# Mutating a helical minibinder against bacterial ribonuclease 3

The binder covers a mostly helical surface of bacterial ribonuclease 3, an enzyme that cuts double-stranded RNA. The surface includes the target's largely hydrophobic C-terminal tail and neighbouring helices that carry both nonpolar and charged side chains. The binder has 88 residues in three helices and faces the target mainly with the first and third.

Target sequence: MLGPRLGHTFRDPVLLQEALTHRSFTNENPGAPDNERLALLGDAVLGLVVAERLLAAAPEEPVGVLTPRRAALVSGENLARWAAALELGGHLRLGRGEEQMGGREKESVLATALEAIVGVIYLEAGLGAARGAVALLAVW

Starting binder sequence: SEAEKRRRRIAKQLEFGYGNAREFAAEAGGDEEAEDLLEEFEELIEALLEEIEGEEDAEEIKRLFDEYFKKLVKVMWKIKDVVDRVNQ

The predicted pose of the binder on its target:
């Protein structure tokens, strides 16, 4: 149950499916959009939301401390951890090769999918919804 | 050491996470169930920090953090359920 865990009711099932579609699936199924464009958007949204929280929570920290903290929080490793908590790997569409190589548990695959999901939340319900979704996962 | 740096980073991350959980639980307006869940959240953090104390294997530290992270997020979802119920 992906939506309730993110505090968001997904409105466009086609867009959600796009967010869950890895490029390896598209390589084998021409015409199916992969999640890379949504992930580009979601990456920007995550960066903004995390920066907002760091500035609010650590108003006296210099940028030399905040920059690496932000990088760690939006790192592929950390985003994959968030995706694993959502059991996001079970929702992915992967190509056969990627499936055989354990793509459902691969950090890069999971992180990109999480970014794409955040992108969909932003497109459907704006920045406030994206903040809410991150807050539910922000064990940080 | 690299392990000490990773443990310190985790502790700072969880302190930040606890602050977030506390603010969220407060949206339930003093609800006893939400306060009990926040205490569970804190206890999980303390248990993790105790388990990684003195641990020098970075992969073991990561495994423990991944394990506890799943538990912490589940508690956050329970807090959200209480907040949603109270504010309906």
């Amino acid at each position: 149950m992906l939506g309730p865990r993110l505090g968001h009711t997904f409105r466009d099932p086609v867009l959600l499916q796009e967010a869950l579609t890895h490029r390896s699936f598209t390589n084998e199924n021409p015409g199916a959009p992969d999640n890379e464009r949504l992930a580009l958007l979601g990456d920007a949204v995550l960066g903004l939301v995390v920066a907002e929280r760091l500035l609010a929570a650590a108003p006296e920290e210099p940028v030399g401390v905040l920059t690496p903290r932000r990088a760690a929080l939006v790192s592929g490793e950390n985003l994959a951890r968030w995706a694993a908590a959502l059991e996001l790997g079970g929702h992915l569409r992967l190509g056969r090769g990627e499936e055989q190589m354990g793509g459902r548990e691969k950090e890069s695959v999971l992180a990109t999918a999480l970014e794409a999901i955040v992108g969909v939340i932003y497109l459907e319900a704006g920045l406030g919804a994206a903040r809410g979704a991150v807050a539910l996962l922000a064990v940080w | 050491s690299e392990a000490e740096k990773r443990r310190r980073r985790i502790a700072k991350q969880l302190e930040f996470g606890y602050g977030n959980a506390r603010e969220f639980a407060a949206e339930a307006g003093g609800d006893e169930e939400a306060e009990d869940l926040l205490e569970e959240f804190e206890e999980l953090i303390e248990a993790l920090l105790e388990e990684i104390e003195g641990e020098e294997d970075a992969e073991e530290i990561k495994r423990l953090f991944d394990e506890y992270f799943k538990k912490l997020v589940k508690v956050m979802w329970k807090i959200k359920d209480v907040v949603d119920r109270v504010n309906q």

All structures and binding effects here are computed, not measured. Each variant is built on the running best, initially the starting design.

## Variant 1: arginine 6 to valine

Binder Arg6, in helix 1, forms a salt bridge with target Glu77. Relative to the running best, valine makes a poorer predicted binder. Val6 finds no stable contact, and the bridge from binder Lys62 to target Glu107 also disappears. Valine probably lacks the reach and charge this site needs.

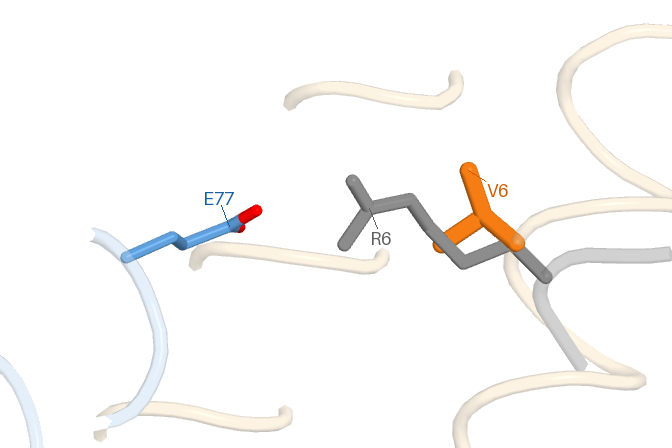
Arginine 6 to valine near target Glu77, with the old side chain gray, the new one orange and target residues blue. Here and below, any dashes link polar atoms that lie close in one sampled model; the text follows the consensus of the predictions, so the two can differ.

## Variant 2: methionine 76 to isoleucine

Binder Met76, in helix 3, rests against target Leu136. The isoleucine variant is predicted to bind more strongly and becomes the running best. Ile76 keeps that contact, binder Phe24 gains target Ala135, and binder Trp77 moves its hydrogen bond from the backbone of target Arg5 to that of Leu136. The stiffer, branched side chain may seat the tail better.

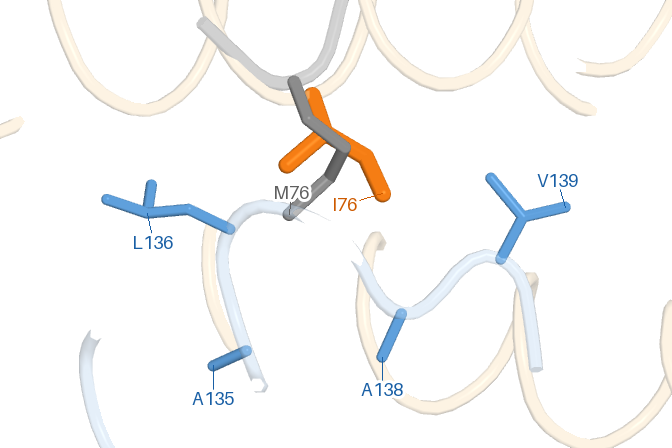
Methionine 76 to isoleucine beside target Ala135, Leu136, Ala138 and Val139.

## Variant 3: phenylalanine 65 to glutamate

Binder Phe65, in helix 3, lies against target Arg81. Carrying glutamate, the binder is predicted to be weaker than the running best. Glu65 keeps the packing and adds a salt bridge to Arg81, but sits near the like charge of target Glu77. Binder Phe16 also loses target Trp140. In this setting, the costs seem to outweigh the bridge.

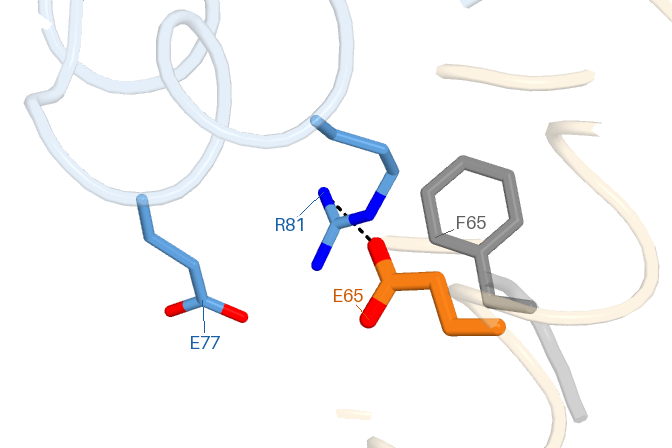
Phenylalanine 65 to glutamate with target Glu77 and Arg81.

## Variant 4: tryptophan 77 to tyrosine

Binder Trp77, in helix 3, touches target Arg5 and Leu136 and hydrogen-bonds to the Leu136 backbone. Relative to the running best, tyrosine makes a much poorer predicted binder. Tyr77 retains only Arg5, and binder Asn20 and Phe24 lose their contacts with target Ala135. The indole's breadth and its NH donor probably help hold the tail.

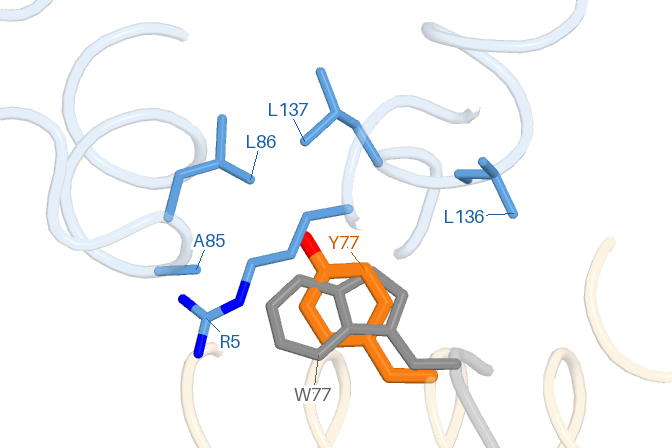
Tryptophan 77 to tyrosine among target Arg5, Ala85, Leu86, Leu136 and Leu137.

## Variant 5: phenylalanine 69 to arginine

Binder Phe69, in helix 3, nestles among target Arg81, Trp82, Ala85 and Val139. The arginine variant is expected to bind far less strongly. No reliable placement emerges, so its contacts are unknown. Burying a positive charge in a largely nonpolar pocket beside Arg81 is likely costly.

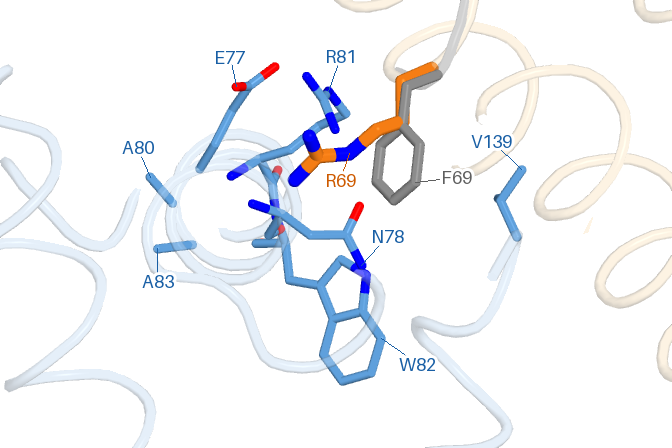
Phenylalanine 69 to arginine, overlaid on the earlier pose, near target Arg81, Trp82 and Val139.

## Variant 6: phenylalanine 65 to aspartate

The running best still has Phe65 against target Arg81. Carrying aspartate, the binder is predicted to be much weaker. Asp65 forms a salt bridge with Arg81 but, unlike glutamate, does not pack against it. Its shorter reach and lower helix propensity may explain the larger penalty.

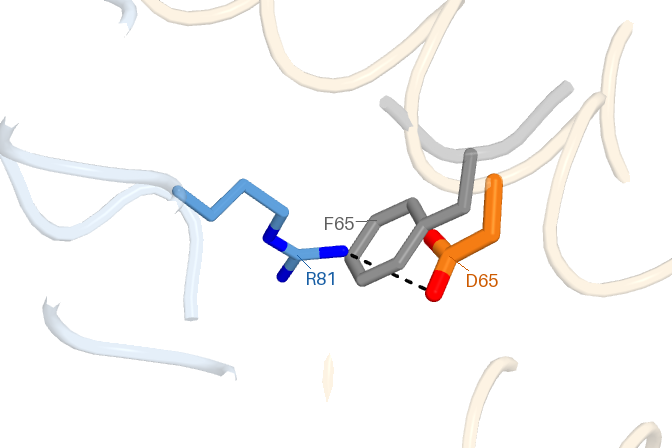
Phenylalanine 65 to aspartate with target Arg81.

## Variant 7: lysine 12 to phenylalanine and phenylalanine 65 to glutamate

Binder Lys12, in helix 1, only grazes target Arg69, while Phe65 leans on target Arg81. Relative to the running best, the pair makes a poorer predicted binder. Phe12 packs against target Leu54 and Arg69, and Glu65 again bridges to Arg81 near Glu77. The added ring apparently does not rescue the glutamate, perhaps because it takes over the Arg69 contact that binder Phe16 loses.

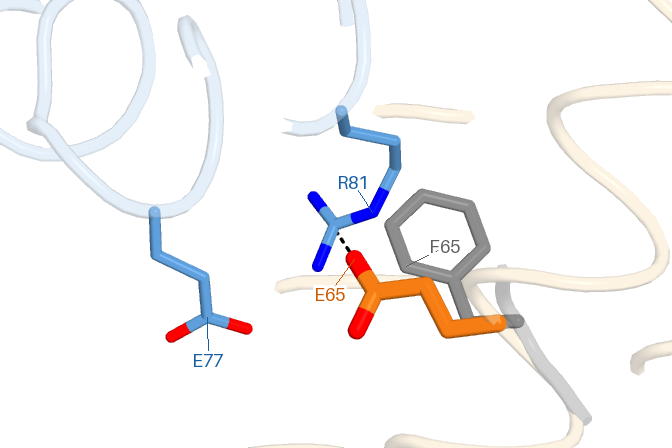
Phenylalanine 65 to glutamate in the double variant, with target Glu77 and Arg81.

## Variant 8: leucine 72 to asparagine

Binder Leu72, in helix 3, contacts target Val139. The asparagine variant is predicted to bind far less strongly. Asn72 still touches Val139, but binder Asn20 and Phe24 let go of target Ala135. A polar amide is likely a poor partner for valine and may loosen the surrounding packing.

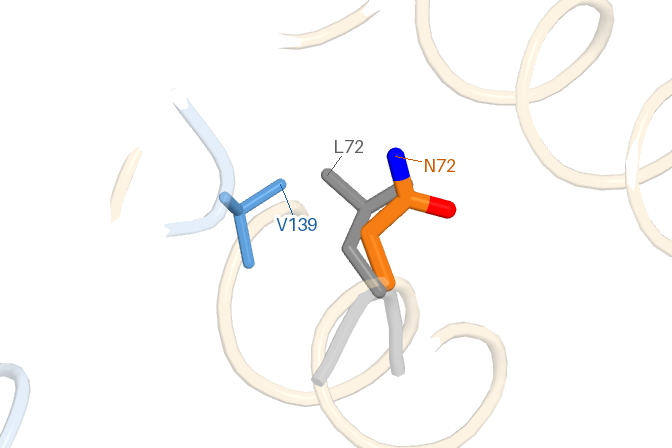
Leucine 72 to asparagine beside target Val139.

## Variant 9: tryptophan 77 to leucine

Binder Trp77 spans target Arg5 and Leu136, hydrogen-bonding to the latter's backbone. Carrying leucine, the binder is predicted to be much weaker than the running best. Like tyrosine, Leu77 keeps only Arg5, and the same Ala135 contacts vanish. Neither a smaller ring nor an aliphatic chain seems able to replace the indole.

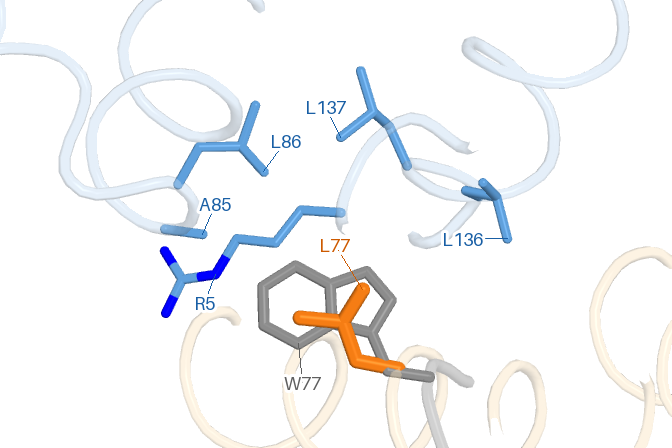
Tryptophan 77 to leucine among target Arg5, Ala85, Leu86, Leu136 and Leu137.

## Variant 10: phenylalanine 16 to leucine and leucine 72 to methionine

Binder Phe16, in helix 1, touches target Leu54, Ala57, Arg69, Leu73 and Trp140, and binder Leu72 touches target Val139. Relative to the running best, the pair makes a better predicted binder, and both mutations are carried forward. Leu16 packs on Trp140 and its backbone hydrogen-bonds to target Arg53. Met72 keeps Val139, and binder Lys12 gains a salt bridge to target Glu61. Helix 1 may settle more comfortably, but neither mutation can be credited alone.

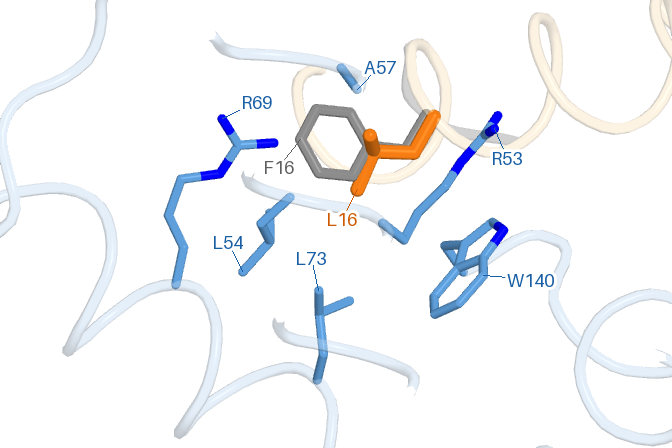
Phenylalanine 16 to leucine among target Arg53, Leu54, Ala57, Arg69, Leu73 and Trp140.

## Variant 11: arginine 6 to glutamine

Binder Arg6 still pairs with target Glu77. The glutamine variant is expected to bind less strongly. Gln6 holds no lasting contact, and binder Phe69 loses target Ala85. Together with valine, this suggests that the positive charge is what helps.

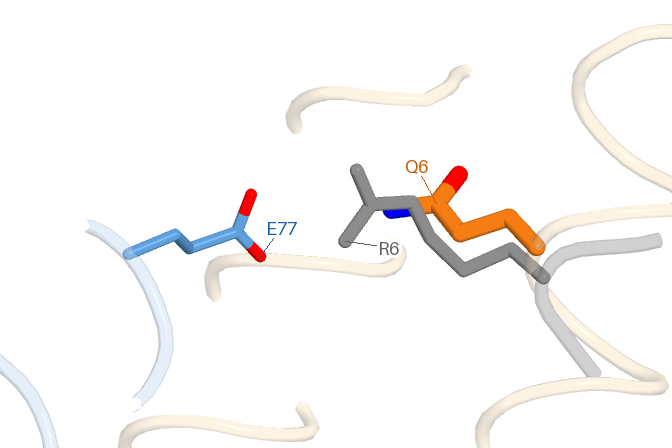
Arginine 6 to glutamine near target Glu77.

## Variant 12: arginine 6 to glutamine and methionine 72 to alanine

Binder Arg6 bridges to target Glu77, and Met72 rests on target Val139. Carrying both mutations, the binder is predicted to be about as strong as the running best, which stays in place. Gln6 again has no stable partner, binder Ala72 still reaches Val139, and binder Leu16 gains target Leu73. Alanine appears to offset the cost of glutamine, though the contacts do not clearly show how. Position 72 may need nonpolar character more than bulk.

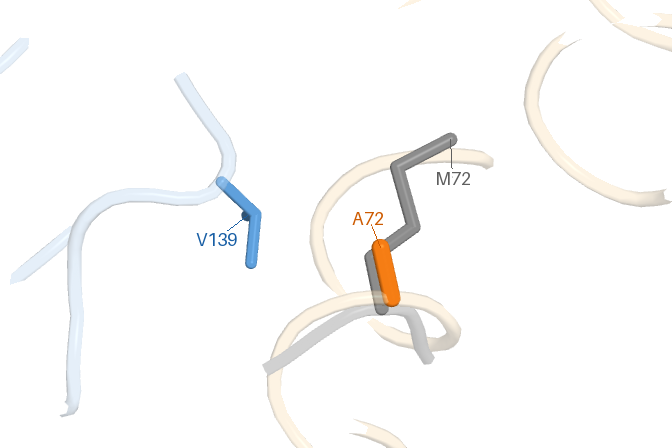
Methionine 72 to alanine beside target Val139.

## Variant 13: valine 73 to leucine

Binder Val73, in helix 3, sits against target Ala85 and Val139. Relative to the running best, leucine makes a poorer predicted binder. Binder Leu73 trades Ala85 for target Leu137, while binder Phe41 loses Val139 and binder Trp77 loses its packing on Leu136. The longer side chain probably pushes the tail away from these partners.

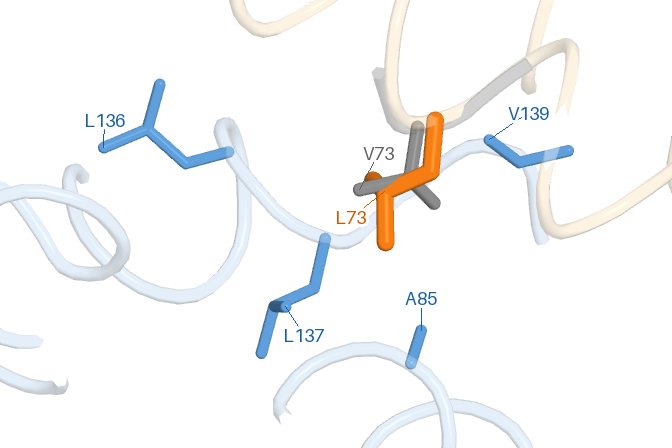
Valine 73 to leucine among target Ala85, Leu136, Leu137 and Val139.

## Variant 14: arginine 6 to histidine and arginine 9 to tyrosine

In helix 1, binder Arg6 pairs with target Glu77 and Arg9 just brushes target Ala72. The double variant is predicted to bind far less strongly, and its position on the target is uncertain. Mostly neutral histidine would be unlikely to keep the salt bridge, and tyrosine may crowd the target helix, but their effects cannot be separated.

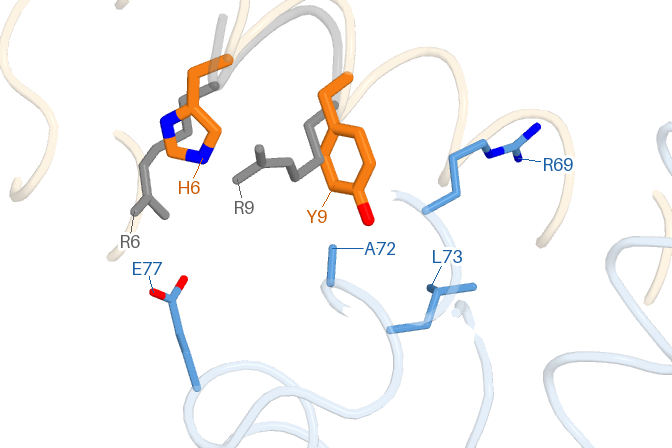
Arginine 6 to histidine and arginine 9 to tyrosine, overlaid on the earlier pose, near target Arg69, Ala72, Leu73 and Glu77.

## Variant 15: glycine 17 to tryptophan

Binder Gly17, in helix 1, makes a backbone-to-backbone hydrogen bond with target Val139. Carrying tryptophan, the binder is predicted to be much weaker than the running best. The model yields no dependable arrangement. Glycine probably lets the two main chains approach closely, leaving no room for an indole.

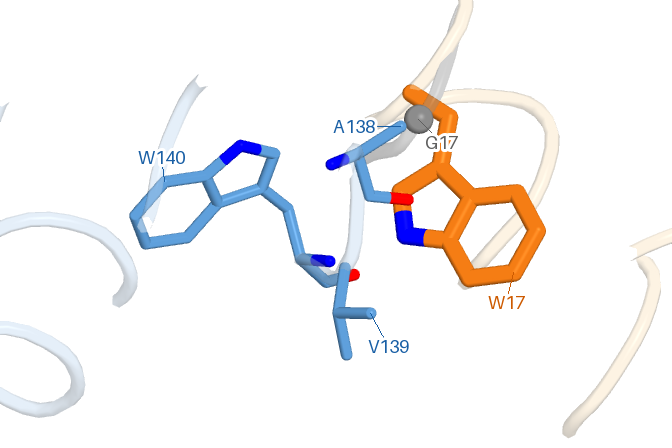
Glycine 17 to tryptophan beside target Ala138, Val139 and Trp140.

## Variant 16: glutamine 13 to tyrosine

Binder Gln13, in helix 1, packs against target Leu73 and Trp140 and hydrogen-bonds to Asn78 and the Trp140 backbone. Relative to the running best, tyrosine makes a much poorer predicted binder, with no trustworthy pose. A rigid ring probably cannot fit where the slender amide does or reproduce its hydrogen bonding.

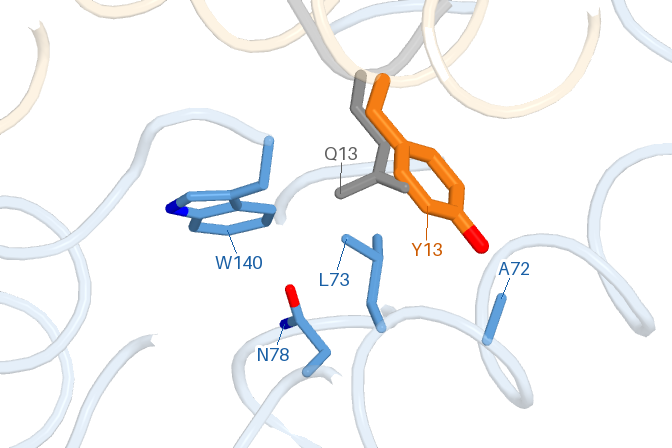
Glutamine 13 to tyrosine among target Ala72, Leu73, Asn78 and Trp140.

## Variant 17: phenylalanine 65 to glutamate

Binder Phe65 lies against target Arg81, now in a design containing Leu16 and Met72. The glutamate variant is expected to bind more strongly and becomes the running best. Glu65 again packs against and bridges to Arg81, still close to Glu77. This time binder Leu16 keeps target Trp140 and gains target Leu73, and binder Asn20 hydrogen-bonds to target Arg53. Since the glutamate's own contacts match those in variant 3, the reversal presumably depends on the changes at positions 16 and 72.

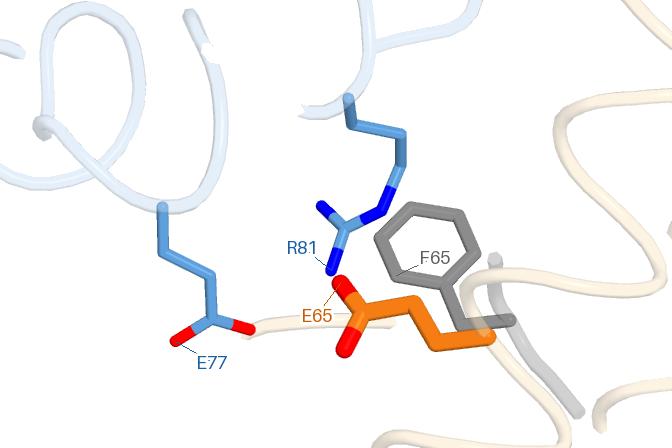
Phenylalanine 65 to glutamate with target Glu77 and Arg81.

## The final design

The overall best is variant 17, which carries Leu16, Glu65, Met72 and Ile76. It is predicted to bind far more strongly than the starting design, with a confidently modelled interface.

Final binder sequence: SEAEKRRRRIAKQLELGYGNAREFAAEAGGDEEAEDLLEEFEELIEALLEEIEGEEDAEEIKRLEDEYFKKMVKVIWKIKDVVDRVNQ

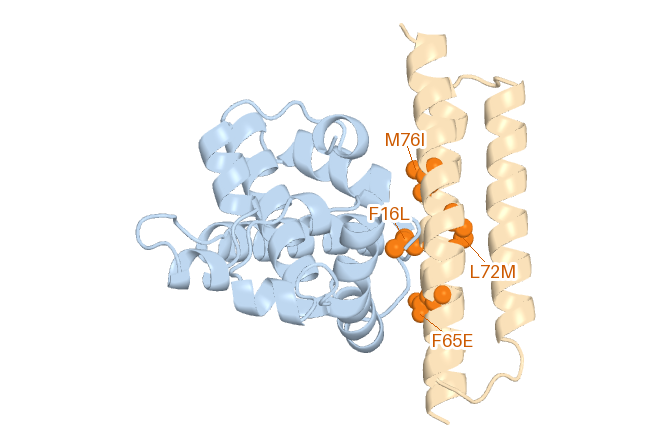
The final complex, with the target pale blue, the binder pale orange and the side chains that differ from the start as orange spheres.

## What this target wants from a binder

The predictions favor a close, mostly nonpolar grip on the target's tail, from Ala135 to Trp140. On binder helix 3, that means phenylalanine at 69 for the pocket by target Trp82, compact valine at 73, isoleucine at 76, and tryptophan at 77 to pack against Leu136 and bond to its backbone. Position 72 accepts leucine, methionine or alanine in the combinations tried.

On helix 1, the predictions favor slim glutamine at 13, glycine at 17, and leucine at 16 when paired with Met72. Binder Asn20 and Phe24 hold the tail at Ala135. Around this core, the predictions favor complementary charge: binder Arg6 for target Glu77, and binder Glu65 for target Arg81, the latter only once Leu16 and Met72 are present.

The changes to avoid are large rings at 13 or 17, positive charge at 69, a polar amide at 72, extra length at 73, smaller side chains at 77 and aspartate at 65. A new salt bridge does not by itself improve predicted binding, and a mutation's value can change with the rest of the interface.